Design review of a nanobody against a Pseudomonas DUF3305 domain-containing protein

The starting design is a nanobody (VHH) that sits across several strands and an adjoining loop of its target, a DUF3305 domain-containing protein from Pseudomonas. Structures and outcomes alike are computed rather than measured, so each verdict is a judgment of a predicted interface.

Target sequence: MKKLEFELQPLRVPSDWTITINNLYEIELTPETAHWFSSSVLLGGARQSTGYCFDSRVEPEGDPKGEFVVEFLTIKYDRKGEPIGDSAKTLEIFRTTCKKKYIEKIEQYMREN

Starting nanobody: QWQLVESGGGLVQAGGSLRLSCTASGRSFSNAYAGWYRQTAGNEREWVAFILRLGMTLYADSVKGRFTISRDNAKNTVYLQMNSLKPEDTAVYYCARIDNKIGTDDSKTYWGQGTPVTVSS

Computed backbone of the complex, before any changes:
């Protein structure tokens, strides 16, 4: 069994939101930890009933001096609950070097949408 | 003016695989939505797969589990790996770049010229 050195970052997620991709660990971005921030998607989530979603990563990928970047968007879903990919629309792009602000911005977005 | 160039189409037997490529000649794909559509004669283009600005991927139900979209920013290229091909996948495949203006409903779609794919039984 492979040991995981770190736990996932605790998040305050409203009941009708789903975290669809979670590669965000409870660590800070430093030269020693930068590898843990190299995923193409760091944290993503969706509220399917309303179509609100977000996607995020560190840019440049895995760079200890990088920024957390979040795209806030909407996606429409068909009657079968499948996403309609060409309906995707960007609402906002948010950038910060501060992990706390990055998390707070995402949690706020989930509360308000 | 810049353009999108598709390649990799052709004739393949059912169950086979193809990899489509789309290279942009000036603008980067790294800050836009990119994707693939397909069209059969007499029908509207239908979306197949999208990759969003930060890497989120979306697939039409008909291709889930068989097709994979990816992006190589160093080569300014978007790929569509098509596995387990069926005759129903026969179409002209179009690469698209979608520039969504942030905070508005405005968007602009740029199209390639298309690459034909024929899947024989």
């Amino acid at each position: 069994m492979k040991k995981l050195e770190f736990e996932l970052q605790p998040l305050r997620v409203p009941s009708d939101w789903t975290i669809t991709i979670n590669n965000l660990y409870e660590i800070e971005l430093t030269p020693e930890t930068a590898h843990w921030f190299s995923s193409s998607v760091l944290l993503g989530g969706a509220r399917q009933s309303t179509g609100y979603c977000f996607d995020s990563r560190v840019e440049p990928e895995g760079d200890p001096k990088g920024e957390f970047v979040v795209e806030f968007l909407t996606i429409k879903y068909d009657r079968k609950g499948e996403p309609i990919g060409d309906s995707a629309k960007t609402l906002e792009i948010f950038r910060t070097t501060c992990k706390k602000k990055y998390i707070e911005k995402i949690e706020q977005y989930m509360r308000e949408n | 003016q810049w353009q999108l160039v598709e390649s990799g189409g052709g004739l393949v037997q059912a169950g086979g695989s193809l990899r489509l490529s789309c290279t942009a000649s000036g603008r980067s794909f790294s800050n836009a939505y990119a994707g693939w559509y397909r069209q059969t004669a007499g029908n509207e283009r239908e979306w197949v797969a999208f990759i969003l600005r930060l890497g989120m991927t979306l697939y039409a139900d008909s291709v889930k589990g068989r097709f994979t979209i990816s992006r190589d920013n160093a080569k300014n290229t978007v790929y569509l790996q098509m596995n387990s091909l069926k005759p129903e996948d026969t179409a002209v495949y179009y690469c698209a770049r979608i520039d969504n203006k942030i905070g508005t409903d405005d968007s602009k779609t740029y199209w390639g010229q298309g690459t034909p794919v024929t899947v024989s039984s």

Numbering is sequential along each chain and follows no antibody scheme. The binder's CDR2 lies on the strands, with Leu54 against target Asp55, Ser56, Val69, Val70 and Glu71, and Arg53 in a salt bridge with that glutamate. Tyr33 of CDR1 hydrogen bonds to target Glu71 and Thr90. CDR3 runs along the target from Ala88 to Ile93, while binder Trp47, Phe50 and Leu58 meet the target loop at Pro83 and Gly85. Each candidate is made from, and compared with, the best design so far, called the parent sequence.

1. N100Y+T104S is disfavored by the calculation. In CDR3, Asn100 hydrogen bonds to the backbone of target Ala88. Tyrosine keeps that bond, packs against the alanine and adds a bond to the backbone of target Gly85. Binder residue 104 only grazes target Lys89 as either threonine or serine. The added contacts do not explain the decline, and neither substitution is kept.

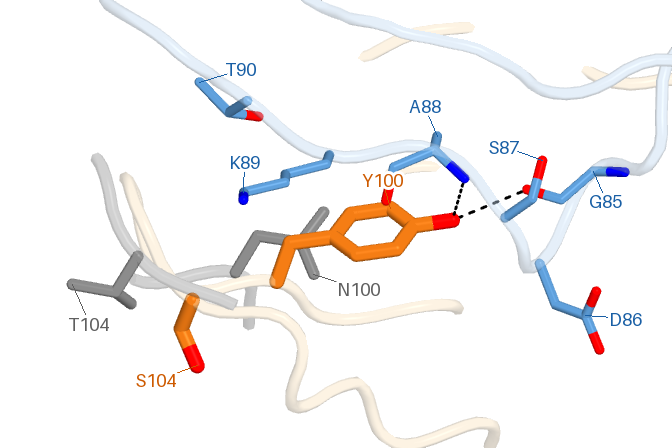
N100Y+T104S beside target Gly85 through Thr90, with old side chains in gray, new ones in orange and target residues in blue. The close-ups each come from a single predicted structure, whose polar contacts are dashed; the discussion ignores those that don't recur across predictions.

2. With N100Y alone, predicted binding is weaker. The parent's hydrogen bond to target Ala88 gives way to a complex that cannot be placed reliably. Tyrosine is thus unfavorable without any change at binder position 104, perhaps because its ring is too bulky for this spot. Asn100 stays.

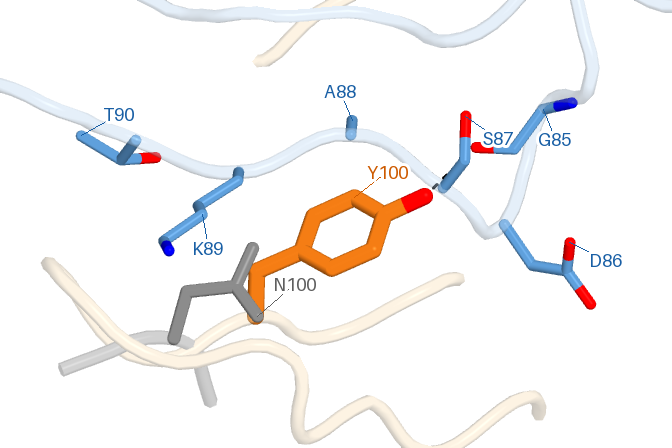
N100Y near target Gly85, Ala88, Lys89 and Thr90.

3. F50V+I102S is computed to be favorable and becomes the parent sequence. In CDR2, Val50 rests on target Gly85 as the larger phenylalanine does. In CDR3, Ser102 trades isoleucine's packing on target Thr90 and Ile93 for light contact with Thr90, Leu91 and Glu92, while binder Arg53 picks up the contact with Ile93. A smaller residue at position 50 may let the target loop settle more comfortably, but the two effects cannot be separated.

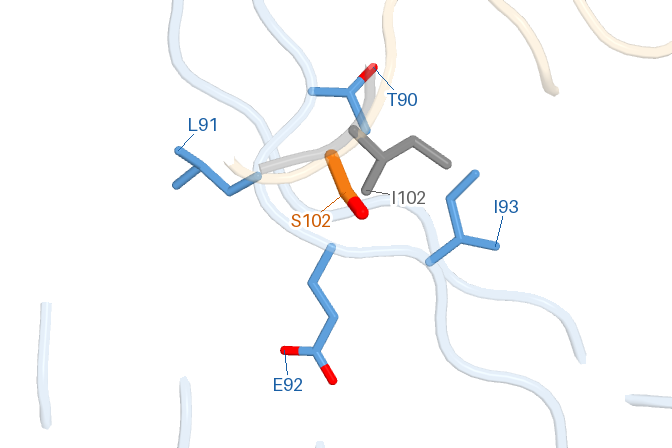
I102S beside target Thr90, Leu91, Glu92 and Ile93.

4. L54N makes predicted affinity much lower and is dropped. In the parent sequence, this CDR2 leucine spans two target strands, touching Asp55 through Arg57 and Val69 through Glu71. The asparagine candidate has no dependable pose. Since the two side chains are similar in size, the likely cost is replacing a well-packed nonpolar surface with an amide that needs hydrogen bond partners.

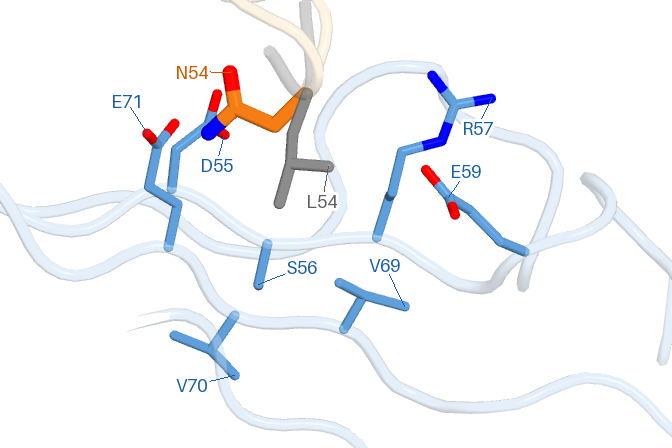
L54N laid onto the parent's pose, among target Asp55, Ser56, Arg57, Val69, Val70 and Glu71.

5. The calculation strongly disfavors L54T+S102R, and the parent sequence stands. Threonine shortens the side chain that spans the target strands, while arginine puts a long, charged group where serine skims target Thr90 through Glu92. Neither new residue can be located with confidence. Losing binder Leu54 is the plausible cause given the previous candidate, though Arg102 may contribute.

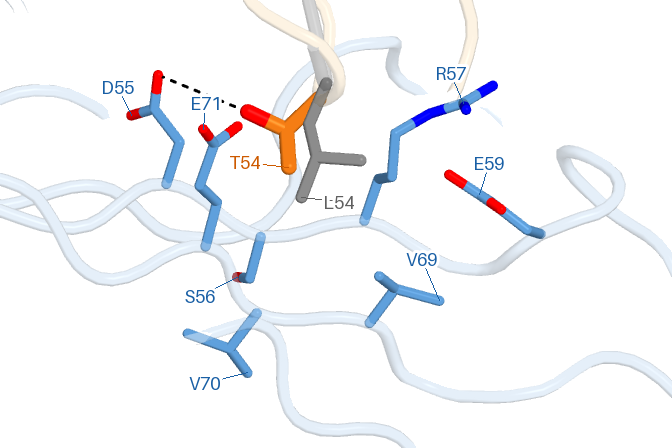
L54T with target Asp55 through Arg57 and Val69 through Glu71.

6. For Y59R+S102G, predicted binding is weaker, so neither is carried forward. Position 59 in CDR2 makes no lasting target contact as tyrosine or arginine. Binder Gly102 retains only a faint touch on target Thr90, and binder Tyr33 gains a hydrogen bond to that threonine's backbone. These contacts offer little explanation, although glycine could make CDR3 more flexible and costlier to order.

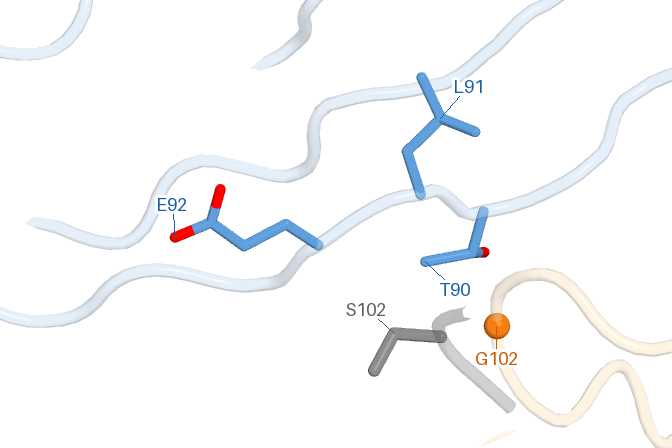
S102G beside target Thr90, Leu91 and Glu92.

7. T104A leaves predicted affinity about the same. Threonine and alanine both merely brush target Lys89, which suggests that the hydroxyl at this CDR3 position does little for the interface. The parent sequence keeps Thr104.

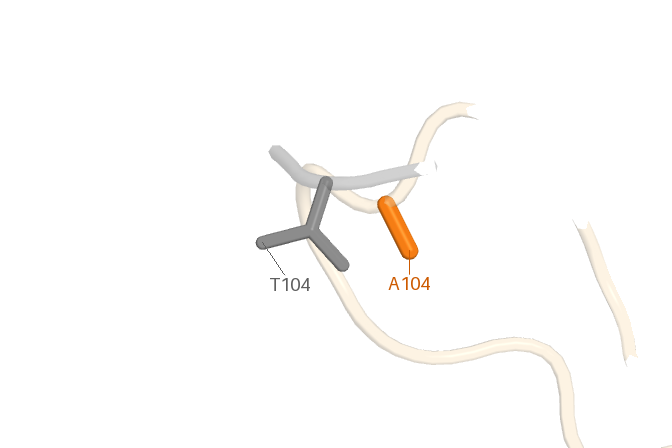
T104A, with no target residue near enough to be drawn.

8. V50F+R53K is computed to be very unfavorable and is not kept. In CDR2, Lys53 preserves arginine's packing on target Glu71 and its hydrogen bond to Thr90, but loses the Glu71 salt bridge and the Ile93 contact. Binder Phe50 touches target Ala88 as well as Gly85, and binder Trp47 shifts from target Ile84 and Asp86 to Pro83. Lysine may lack the geometry of arginine's broad guanidinium group, and the ring may disturb the fit against the loop; either could account for the loss.

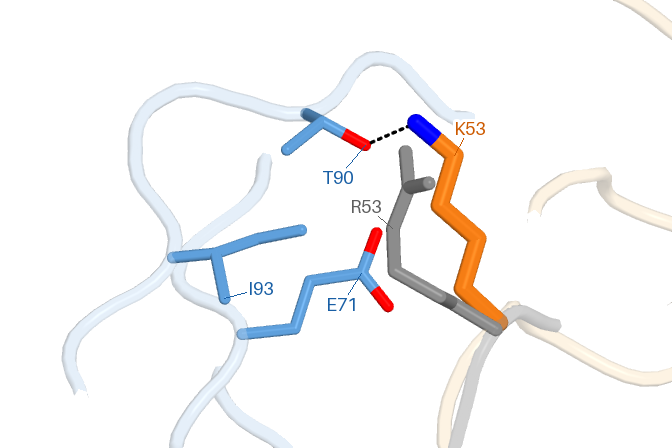
R53K with target Glu71, Thr90 and Ile93.

9. Predicted binding is stronger with N100Q+S102I, and both substitutions enter the parent sequence. Where binder Asn100 only skirts target Ala88 through Thr90, Gln100 packs against Lys89 and Thr90 and hydrogen bonds to the Thr90 backbone. The restored Ile102 also packs on that threonine, and framework Tyr37 gains a hydrogen bond to target Asp86. Glutamine's extra methylene plausibly brings its amide within reach of the strand, though isoleucine may share the credit.

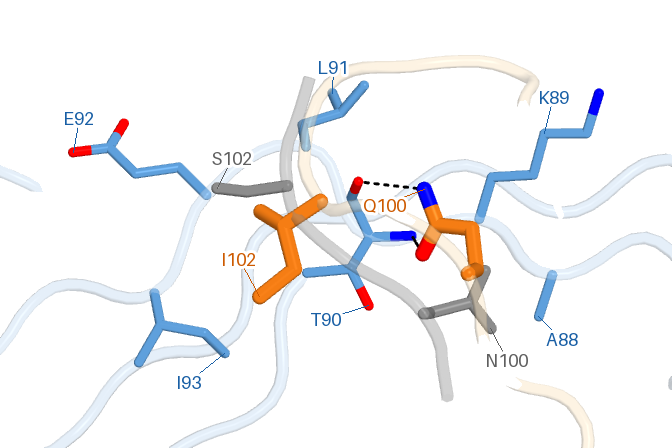
N100Q+S102I along target Ala88 through Ile93.

10. L52P is favored by the calculation and carried forward. This CDR2 residue exchanges contact with target Ala88 for packing on the hydrophobic Leu73. Nearby, the backbones of binder Leu54 and Gly55 gain hydrogen bonds to target Glu71 and Asp55, respectively. Binder Val50 also reaches target Asp86, while binder Arg53 stops packing on target Thr90. Proline restricts the backbone and may hold CDR2 in a shape that presents its amide groups to the two acidic residues.

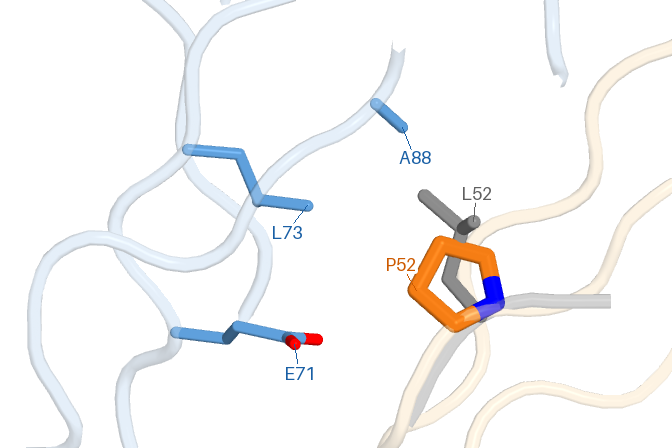
L52P near target Glu71, Leu73 and Ala88.

11. K108N is computed to be roughly neutral. Neither lysine nor asparagine keeps in contact with the target from this CDR3 position, so its charge appears to matter little. Lys108 remains.

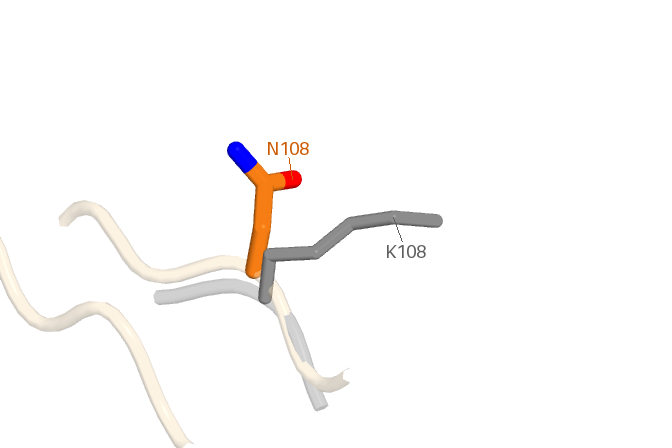
K108N, with no target residue in drawing range.

12. With G55K+L58P, predicted binding is far weaker, and both are discarded. In the parent's CDR2, the Gly55 backbone bonds to target Asp55, and Leu58 lies against target Ile75 and Gly85. The candidate's placement is too uncertain to assign contacts. Lysine may strain a turn suited to glycine, or proline may disrupt the strand that follows it.

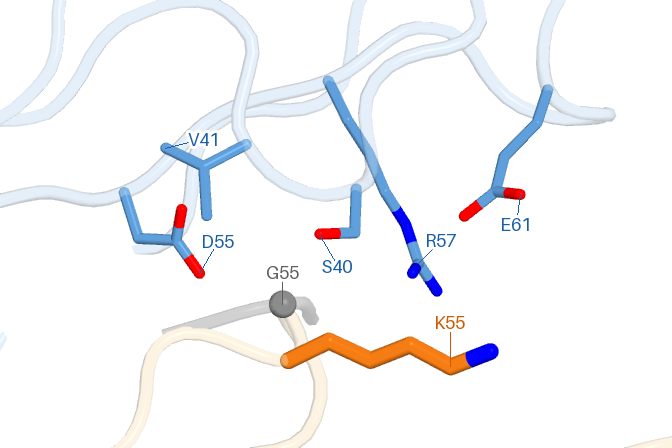
G55K laid onto the parent's pose, near target Ser40, Val41, Asp55, Arg57 and Glu61.

13. L58V brings no appreciable change in predicted affinity. Valine preserves leucine's contacts with target Ile75 and Gly85 and adds Pro83. Binder Met56 gains contact with target Cys53, while binder Val50 loses target Asp86. The position seems to accept a smaller aliphatic side chain, but the parent sequence retains Leu58.

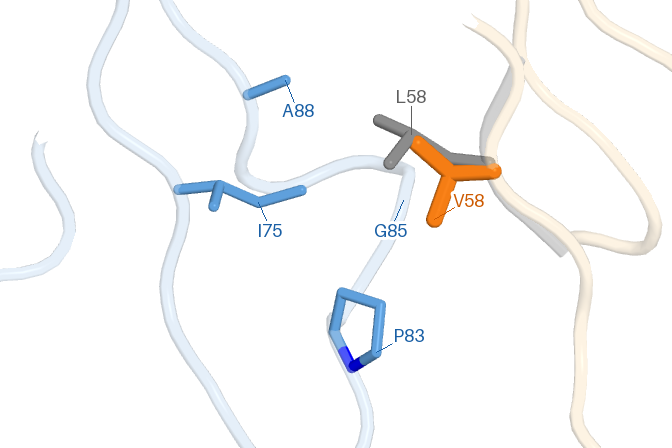
L58V beside target Ile75, Pro83, Gly85 and Ala88.

14. F29L+V50F is disfavored by the calculation and set aside. Residue 29 in CDR1 has no persistent target contact in either form, and binder residue 50 packs against target Gly85 and Asp86 in both, so the contacts leave the result unexplained. It agrees with candidates 3 and 8 in pointing toward valine at position 50. Each comparison includes another substitution, however, and here F29L could alter the internal packing of CDR1.

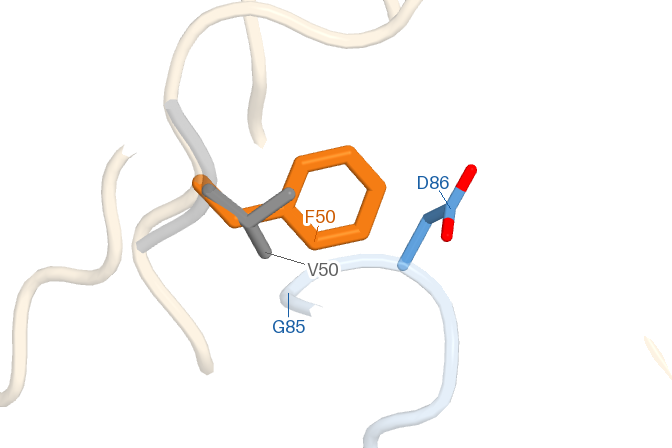
V50F against target Gly85 and Asp86.

15. Predicted affinity is lower for Y33V, so Tyr33 stays. This CDR1 tyrosine rests on target Ala88 and hydrogen bonds to both the backbone and side chain of Thr90. Valine sustains no target contact, and binder Asp105 also loses its packing on target Lys89. The site appears to need the reach of the ring and the hydroxyl at its tip.

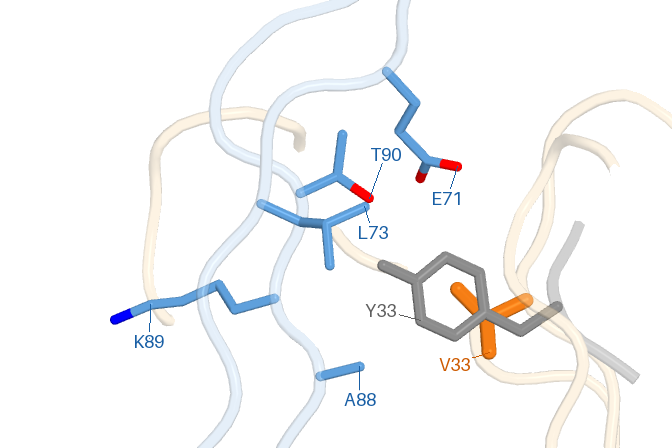
Y33V with target Glu71, Leu73, Ala88, Lys89 and Thr90.

16. L54Y+L58I is strongly disfavored by the calculation, leaving the parent sequence unchanged. Binder Tyr54 reaches target Glu59 and Ile93 and hydrogen bonds to Arg95, but gives up leucine's contacts with Asp55, Ser56 and Val70. Binder Arg53 also stops packing on target Glu71. Binder Ile58 touches the same target residues as the tolerated valine of candidate 13, so suspicion falls mainly on the tyrosine, which may be too large for leucine's seat.

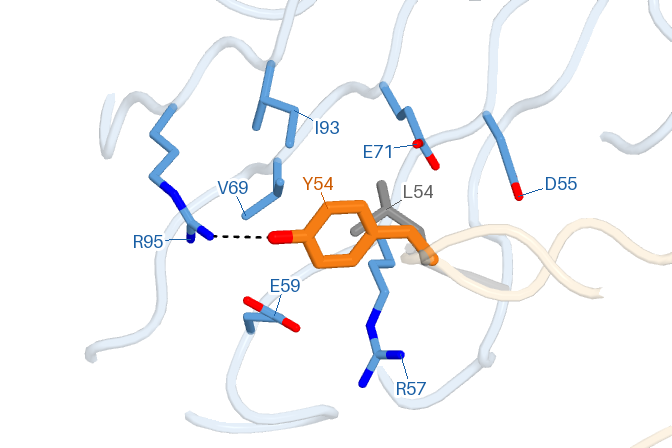
L54Y among target Asp55, Arg57, Glu59, Val69, Glu71, Ile93 and Arg95.

17. Y33K+Q100A is computed to be unfavorable and is not adopted. Binder Lys33 bonds to the backbone of target Asp86 and Ala88 in place of tyrosine's bonds to Thr90. Binder Ala100 loses glutamine's hold on target Lys89 and Thr90. Target Glu71 also loses its salt bridge to binder Arg53 and its bond to the Leu54 backbone. The new loop contacts apparently cannot replace this polar network, though the cost cannot be divided between the substitutions.

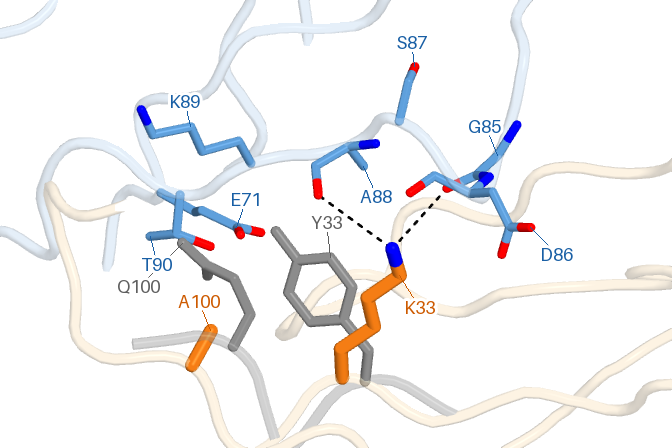
Y33K+Q100A near target Glu71 and Gly85 through Thr90.

18. For I102E+G103L, predicted binding is much weaker, and neither is kept. Binder residue 102 moves from target Thr90 to Glu92 and Ile93, bonding to the latter's backbone. Binder Leu103 keeps glycine's backbone bond with target Thr90 and adds packing on Leu91. Meanwhile, binder Arg53 loses its salt bridge to target Glu71 and its bond to Thr90, and binder Leu54 loses its backbone bond to the same glutamate. Repulsion from target Glu92, or new bulk at binder position 103, may shift the nanobody enough to loosen CDR2.

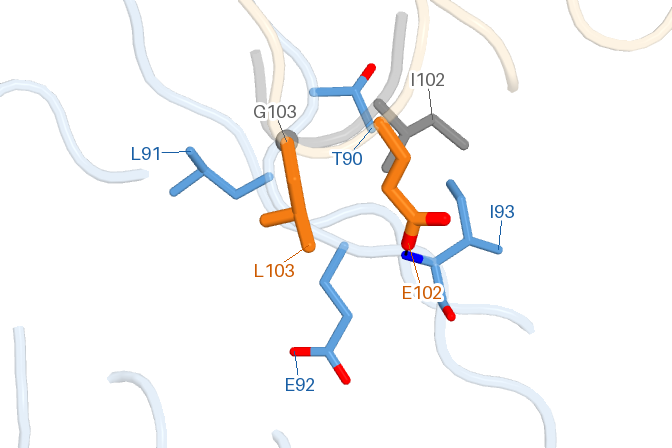
I102E+G103L along target Thr90, Leu91, Glu92 and Ile93.

The best design overall is candidate 10, which carries F50V+L52P+N100Q relative to the start, with position 102 back at isoleucine. Its predicted binding is much stronger than that of the starting design, and its interface is modelled with confidence.

Final nanobody: QWQLVESGGGLVQAGGSLRLSCTASGRSFSNAYAGWYRQTAGNEREWVAVIPRLGMTLYADSVKGRFTISRDNAKNTVYLQMNSLKPEDTAVYYCARIDQKIGTDDSKTYWGQGTPVTVSS

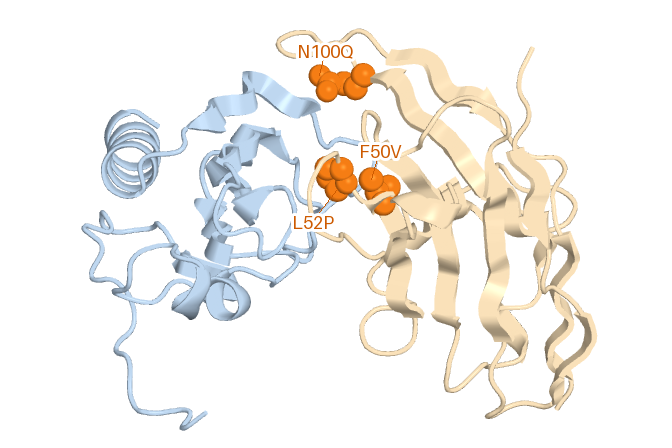
The whole final complex, with the target in pale blue, the binder in pale orange and the side chains changed by F50V+L52P+N100Q as orange spheres.

Against this target, the predictions favor a CDR2 fitted closely to the strands. That means leucine at binder position 54, arginine at 53 to pair with target Glu71, and proline at 52 against target Leu73, with the backbone of binder residues 53 to 56 bonding to target Glu71 and Asp55. Target Thr90 is the other focus, engaged by the binder's long polar side chains Tyr33, Arg53 and Gln100, its nonpolar Ile102 and its Gly103 backbone, while binder Asp105 pairs with target Lys89. At the target loop around Gly85 and Asp86, the favored designs carry aliphatic Val50 and Leu58, supported by framework Tyr37 and Trp47.

The calculations tolerate valine at binder position 58, alanine at 104 and asparagine at 108. They argue directly against asparagine at 54, valine at 33 and tyrosine at 100. On the less certain evidence of paired substitutions, they also discourage threonine or tyrosine at 54, phenylalanine at 50, lysine at 53, and the combinations G55K+L58P, Y33K+Q100A and I102E+G103L. Above all, they favor preserving the packing of binder Leu54 and the polar network around target Glu71 and Thr90 over adding contacts at the edges.